The target is a bacterial HicB family protein.

Target sequence: MANDQNHFEFTGLIFKDGNSFVSLCLEVDVASQGRTVREAKKMLAEAVSLYLETCFENGIPHLRPVPREEDPRVGQPESLVEHFPLKVDFKVHAFA

Starting nanobody, numbered sequentially rather than by an antibody scheme: QLQLQESGPGLVKPSETLSLTCTVSGGSIIIGYSFWGWIRQPPGKGLEWIGHIFNIGSTNYEPSLENRVTISVDTSKNQFSLKLSSVTAADTAVYYCARLLGTPFIRHRGQGTLVTVSS

Predicted structure:
């Protein structure tokens, strides 16, 4: 079984939500969360990797950008903690 | 194009369980990687967050409701649901299902369905 490793760089956002943090990847509209900023970033990367694997394994187009009118930087700018480059690696299995 | 639609009984007797279902179309809960939840607006009051489920796993509920609330997902039907047990007149409200970003941020919501708790 051969695996291809793919590398992507996306746009990640971190928002404060009470005592925790919510994370969002803009290009694929995937969200995650964590008790710290670091955890929210890590869990976002893992969620995006799983999303991409699912899309590629099933022939689904992966780009699914957050529309501008739904972008929380526009609607809730006061909750934004951080904007960061999200680097994601994932494996694609070469069989069905 | 994402659409959410509430369904369920509009009248519930005191002490019984309020049960609502949200049908999601134009997007998938399984690969949504989102917060799916319920909010309500009691008569003459603002919106109240009830709770949400993150992806298909972890749940968060409003602490005052925690003992009475269950949110669950049926991935085969692309639906998620609310069960609120032991209702009283204070639970009368318009209920909305929603796609959220955490607790405070509503990204999409349904049209809402009035649920009246009455004898």
């Amino acid at each position: 079984m051969a695996n291809d490793q793919n590398h992507f760089e996306f746009t990640g956002l971190i928002f404060k939500d009470g005592n925790s943090f919510v994370s969002l990847c803009l290009e694929v509209d995937v969200a995650s969360q964590g008790r710290t900023v670091r955890e929210a970033k890590k869990m976002l990367a893992e969620a995006v990797s799983l999303y991409l694997e699912t899309c590629f394994e099933n022939g689904i187009p992966h780009l699914r950008p957050v529309p501008r009118e739904e972008d929380p930087r526009v609607g809730q700018p006061e909750s934004l903690v951080e904007h960061f480059p999200l680097k994601v690696d994932f494996k694609v299995h070469a069989f069905a | 194009q994402l659409q959410l639609q509430e369904s369920g009984p509009g009248l519930v007797k005191p002490s019984e369980t309020l049960s609502l279902t949200c049908t999601v179309s134009g997007g998938s809960i399984i690969i949504g990687y989102s917060f799916w939840g319920w909010i309500r607006q009691p008569p003459g009051k603002g919106l109240e967050w009830i709770g949400h489920i993150f992806n298909i796993g972890s749940t968060n509920y409003e602490p005052s409701l925690e003992n009475r609330v269950t949110i669950s997902v049926d991935t085969s039907k692309n639906q998620f649901s609310l069960k609120l047990s032991s209702v009283t007149a204070a639970d009368t409200a318009v209920y909305y299902c929603a796609r959220l970003l955490g607790t405070p941020f509503i990204r999409h919501r349904g049209q809402g369905t009035l649920v009246t708790v009455s004898s």

Every structure and outcome below is a computed prediction, and none has been measured in the lab.

## Trial 1: Isoleucine at 102

True or false: G102->I, in the nanobody's CDR3 loop, makes it a weaker binder? True, binding is predicted to weaken.

The glycine only grazes target residues D17 and V22, whereas isoleucine packs against the target's F15, D17 and Q76. The added contact does not pay off, perhaps because the loop needs glycine's flexibility or small size. The starting sequence remains the template, the best design so far and the base for the next trial.

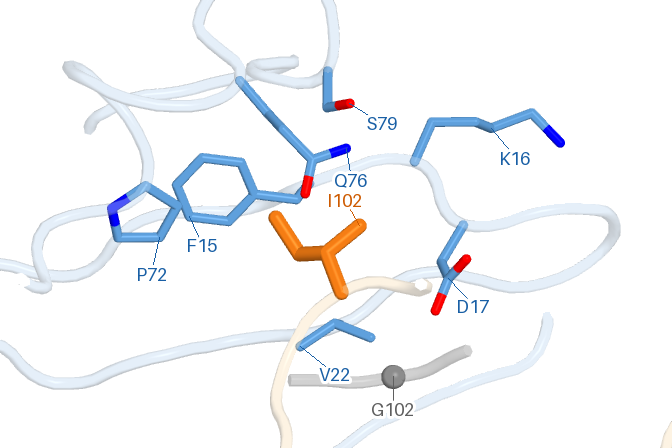
G102->I, with the old residue in gray, the new one in orange and target residues including F15, D17, V22 and Q76 in blue. In every panel, a dashed line is a polar contact in that particular model; the text counts only contacts that most of the models share.

## Trial 2: Leucine at 54

How does F54->L, in CDR2, affect complex formation? It is predicted to favor the complex.

Phenylalanine lies against A31, S32 and Q33 on a target strand. Leucine stays with S32 and Q33 but gives up A31. A smaller hydrophobic side chain may sit more comfortably here, though the contacts alone do not explain the gain. This variant becomes the template.

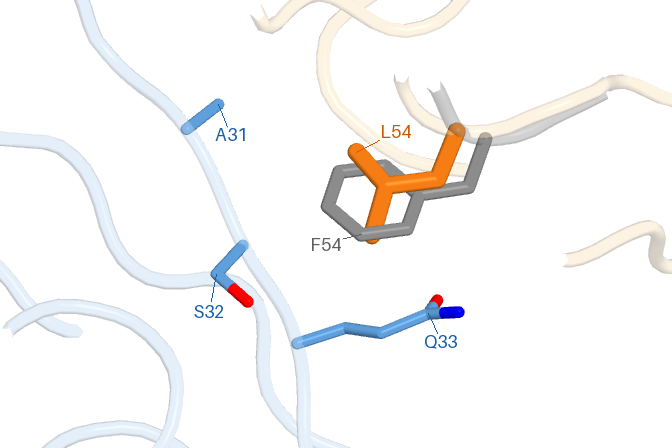
F54->L beside target residues A31, S32 and Q33.

## Trial 3: Aspartate at 60, asparagine at 102

What do N60->D in CDR2 and G102->N in CDR3 together do to binding? Predicted binding becomes far weaker.

Binder position 60 loses its faint contact with the target's Q33, while the new N102 presses against the target's D17. Elsewhere, the binder's H108 comes away from the target's E70. Replacing the glycine may again be costly, but this trial alone cannot separate the mutations. Neither is kept.

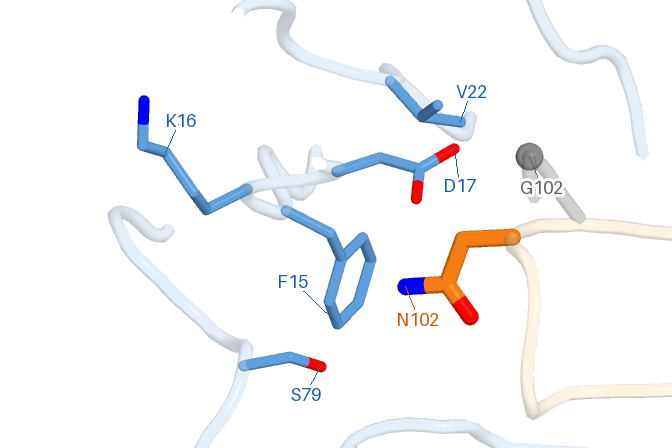
G102->N with target residues including F15, D17 and V22.

## Trial 4: Asparagine at 107

Relative to the template, is the CDR3 variant R107->N a tighter or a looser binder? Much looser, according to the prediction.

Arginine forms salt bridges with the target's acidic D29 and E70. Asparagine is short and neutral, and the variant cannot be placed reliably on the target. This suggests that the charge pairing helps anchor the nanobody, and R107 stays.

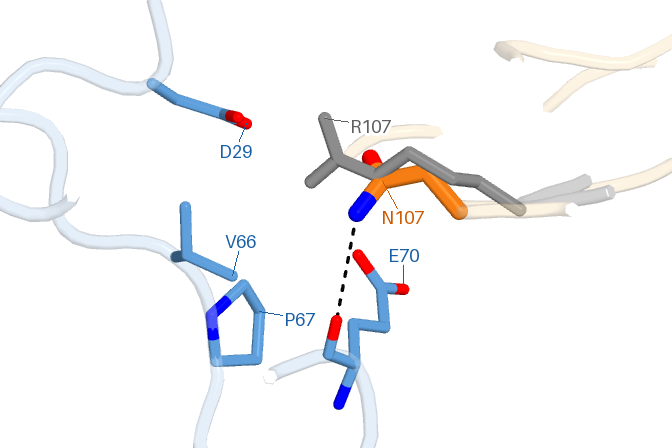
R107->N with target residues D29, V66, P67 and E70.

## Trial 5: Asparagine at 58

Does S58->N, in CDR2, retain, exceed or fall short of the template's binding? It retains about the same predicted binding.

In the template, this serine has no lasting contact with the target, and asparagine only brushes the target's Q33. Exchanging small polar residues at the edge of the interface seems to matter little, even though the binder's H108 loses its packing against the target's E70. The template keeps S58.

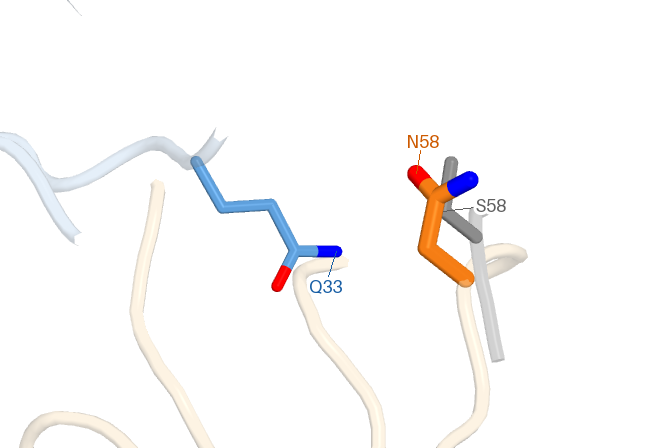
S58->N near the target's Q33.

## Trial 6: Tryptophan at 99

Does R99->W, in CDR3, sacrifice binding strength? Yes, modelled binding drops.

The template's R99 makes salt bridges with the target's D29 and E70. Tryptophan rests against D29 but brings no charge to complement it, which is the likely cost. Nearby, the binder's F105 takes over from H108 in packing against the target's E70. The mutation is dropped.

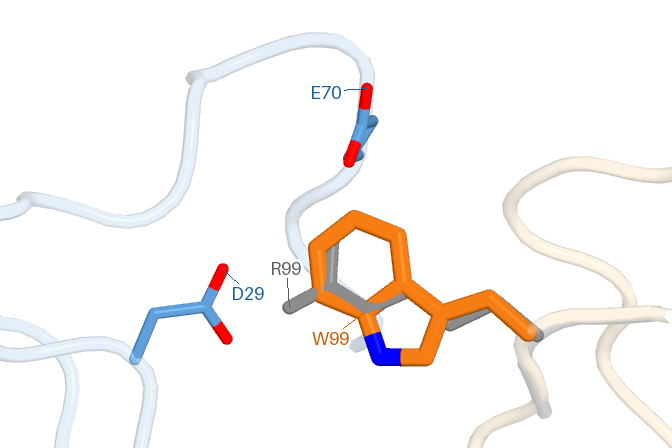
R99->W beside target residues D29 and E70.

## Trial 7: Leucine at 99

True or false: R99->L weakens the nanobody's hold on the target? True, the hold is predicted to be weaker.

Leucine loses the salt bridges to the target's D29 and E70 and finds no stable contact in their place. Both an aromatic and an aliphatic replacement fall short, so this acidic patch appears to want positive charge more than hydrophobic bulk. R99 remains.

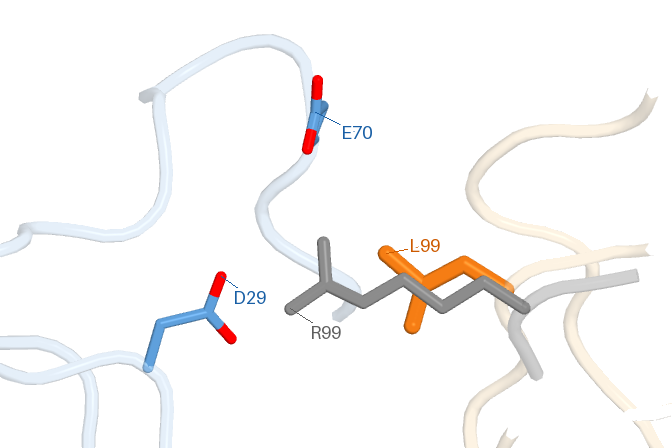
R99->L with target residues D29 and E70.

## Trial 8: Asparagine at 35

What happens to complex formation with F35->N, in CDR1? It is predicted to be strongly disfavored.

The phenylalanine ring covers V22, A31 and Q33 on the target's strands. With asparagine, no dependable bound arrangement emerges. A small polar amide is probably a poor substitute for a broad ring over valine and alanine, and the template is unchanged.

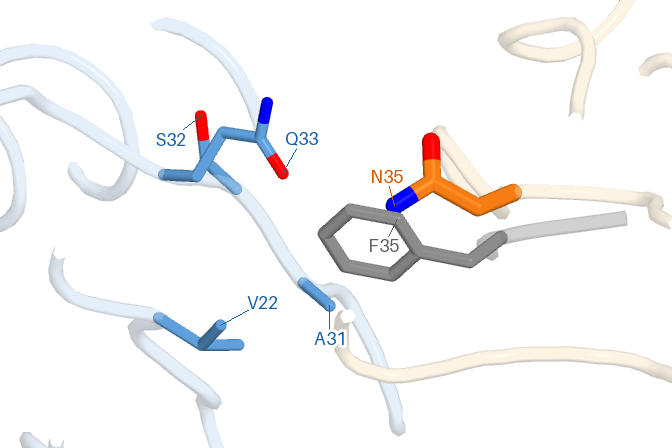
F35->N with target residues V22, A31, S32 and Q33.

## Trial 9: Lysine at 33, tyrosine at 107

What is the consequence of combining Y33->K in CDR1 with R107->Y in CDR3? Binding is expected to become far weaker.

The binder's Y33 nestles against the target's V30, A47 and Y51, and its backbone hydrogen-bonds to that of the target's A31. Lysine would bring a charge to this largely hydrophobic surface, while tyrosine at 107 removes the charge that pairs with the target's D29 and E70. The variant's position on the target is uncertain, and either mutation or both could be responsible. Both are discarded.

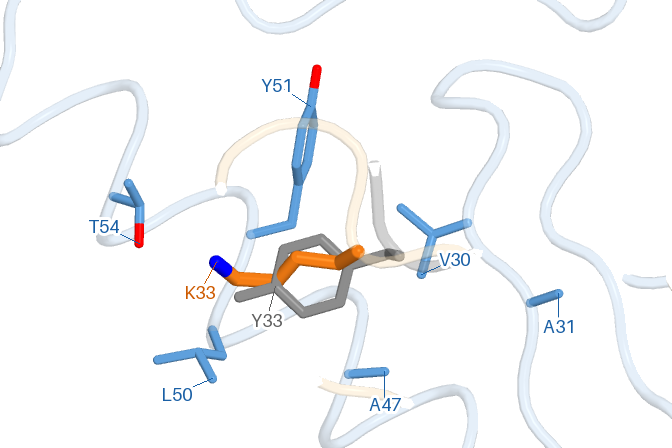
Y33->K with target residues including V30, A31, A47 and Y51.

## Trial 10: Aspartate at 60 alone

Does N60->D on its own give a tighter or a looser binder than the template? Neither, as predicted affinity is about the same.

The light touch on the target's Q33 disappears, as does the packing of the binder's H108 against the target's E70. Since these losses are tolerated, the large drop in trial 3 points to G102->N, alone or in combination with the aspartate. The template keeps N60.

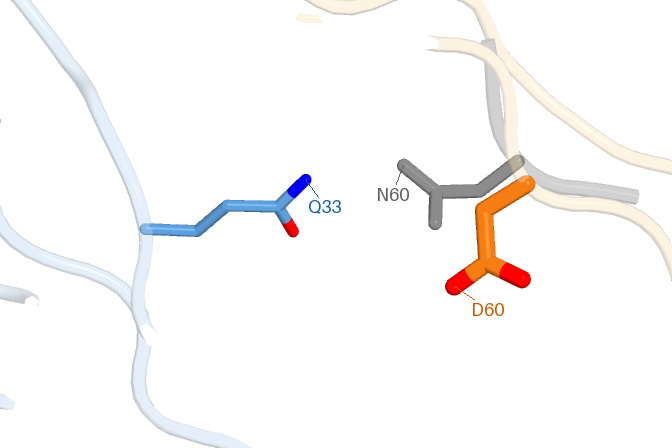
N60->D near the target's Q33.

## Trial 11: Valine at 35

Does the F35->V variant match, exceed or fall short of the template's binding? It is predicted to fall far short.

Valine is hydrophobic, yet the variant has no convincing placement on the target. It is probably too short to span the target's V22, A31 and Q33 as phenylalanine does, so size and shape seem to count alongside hydrophobicity. F35 stays.

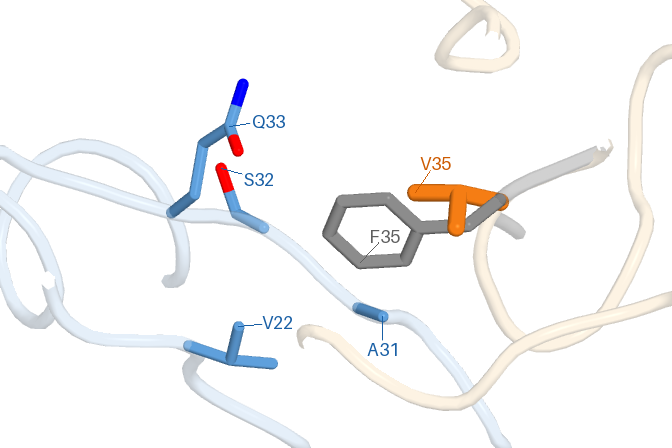
F35->V, laid onto the earlier design's pose, with target residues V22, A31, S32 and Q33.

## Trial 12: Histidine at 103

Does T103->H, in CDR3, cost binding strength? Yes, computed binding is weaker.

Threonine hydrogen-bonds to the target's D17 through both its backbone and its side chain, while histidine keeps only the backbone bond. The short hydroxyl side chain appears better placed to meet the carboxylate than the larger ring. The binder's H108 also loses contact with the target's E70, and the mutation is not kept.

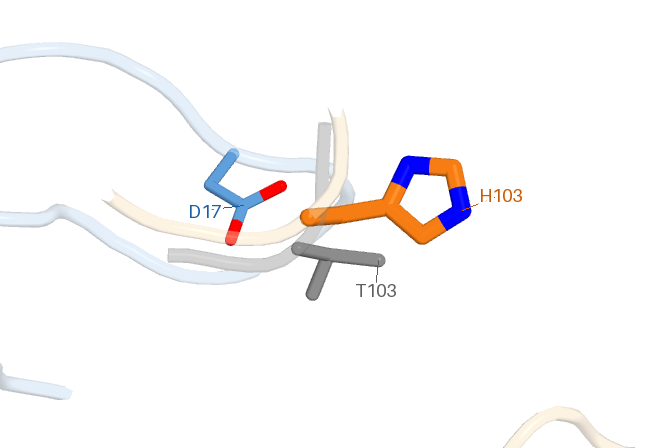
T103->H beside the target's D17.

## Trial 13: Serine at 105

True or false: F105->S, in CDR3, makes the nanobody a weaker binder? False, its predicted binding barely shifts.

The template's phenylalanine leans on the target's F15, Q76 and S79. Serine contacts only Q76, but adds a hydrogen bond to it, which may offset the lost packing. With no clear gain, the template keeps F105.

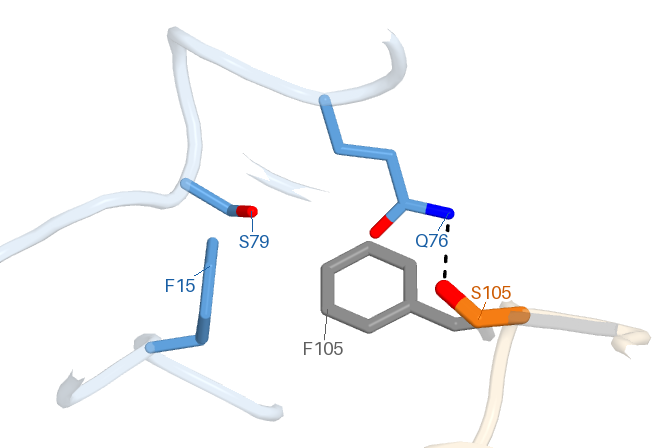
F105->S with target residues F15, Q76 and S79.

## Trial 14: Phenylalanine at 31

How does complex formation respond to I31->F, in CDR1? The complex is predicted to become more favorable.

In the template, I31 holds the target only through a backbone hydrogen bond to its R64. Phenylalanine preserves that bond and also packs against T54 on a target helix. The ring's longer reach plausibly explains the gain, which comes despite the binder's H108 leaving the target's E70. The new template carries both F54->L and I31->F.

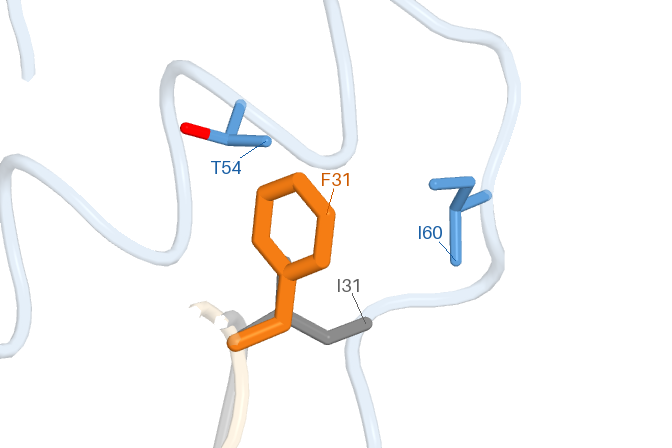
I31->F beside target residues T54 and I60.

## Trial 15: Leucine at 32, asparagine at 104

What effect do G32->L in CDR1 and P104->N in CDR3 have together? Predicted binding becomes stronger.

Binder position 32 trades a backbone hydrogen bond to the target's R64 for glancing contacts with its D29 and R64. At binder position 104, proline skims the target's D17 and Q76, and asparagine skims only D17. These contacts do not explain the improvement, and neither mutation can be credited separately. Both join the template.

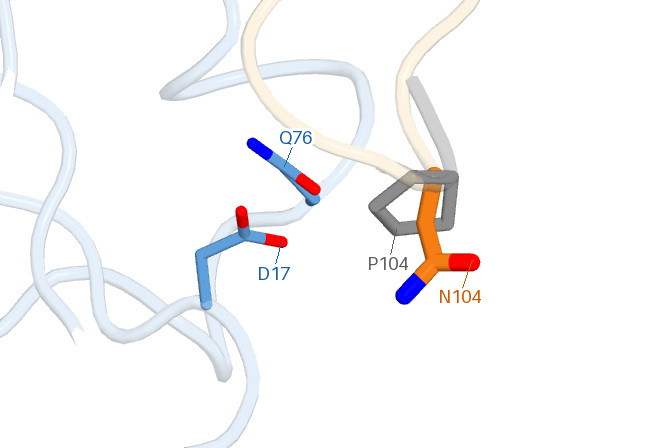
P104->N near target residues D17 and Q76.

## Trial 16: Asparagine at 35 in the updated template

With these changes in place, does F35->N sacrifice binding strength? Yes, the predicted loss is large.

This time asparagine hydrogen-bonds to the target's Q33, but the ring's packing against the target's V22, A31 and Q33 is gone. The effect spreads: the binder's L54 and L101 lose their packing against the target's S32 and L24 respectively, and its N60 loses a hydrogen bond to the target's Q33. F35 therefore seems to help seat the surrounding interface, and it is retained.

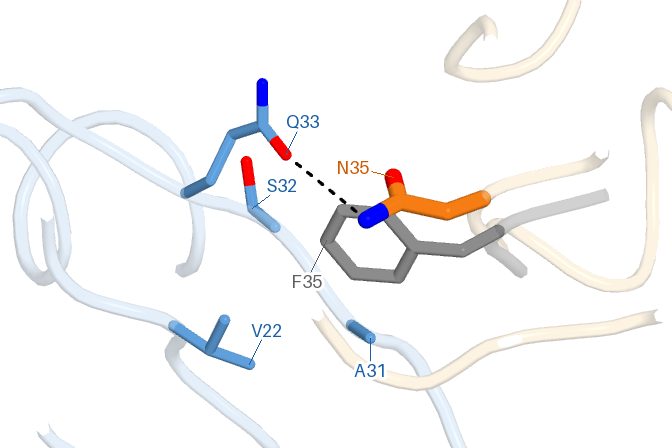
F35->N in the updated template, with target residues V22, A31, S32 and Q33.

## What this target wants from a binder

The best design is the template from trial 15, which carries I31->F, G32->L, F54->L and P104->N. It is predicted to bind far better than the starting nanobody, and its interface is modelled with confidence.

Final sequence: QLQLQESGPGLVKPSETLSLTCTVSGGSIIFLYSFWGWIRQPPGKGLEWIGHILNIGSTNYEPSLENRVTISVDTSKNQFSLKLSSVTAADTAVYYCARLLGTNFIRHRGQGTLVTVSS

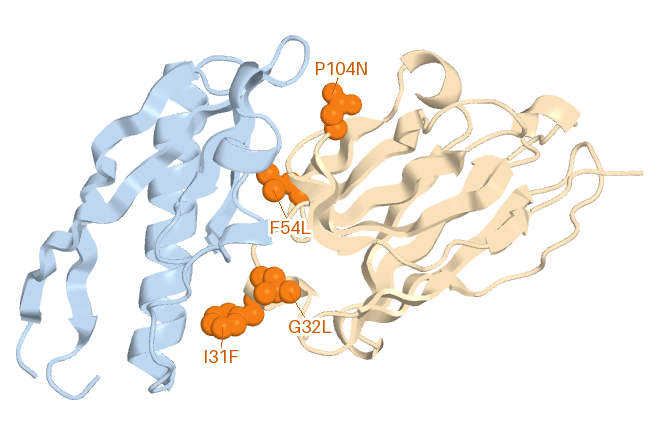
The final complex, with the target in pale blue, the binder in pale orange and the side chains that differ from the start as orange spheres.

The predictions favor an aromatic CDR1. In the final design, the binder's F31 lies against the target's Y51, T54, C55 and I60, and its F35 covers the target's V22, A31 and Q33. Between them, Y33 contacts the target's V30 and Y51 and pairs with the backbone of A31, although its own contribution is never isolated. In CDR2, leucine is preferred to phenylalanine at 54.

In CDR3, the predictions favor arginines at 99 and 107 facing the target's acidic D29 and E70 patch, glycine at 102, and threonine at 103 to hydrogen-bond with the target's D17. The binder's L101, never varied here, supplies hydrophobic contact with the target's V22, L24 and P72. Binder positions 58, 60 and 105 tolerate the polar replacements tried, and L32 and N104 are supported only as a pair.

The changes to avoid, by these predictions, are shrinking the binder's F35, removing the positive charge at 99 or 107, adding bulk at 102, and giving up the side-chain hydrogen bond at 103.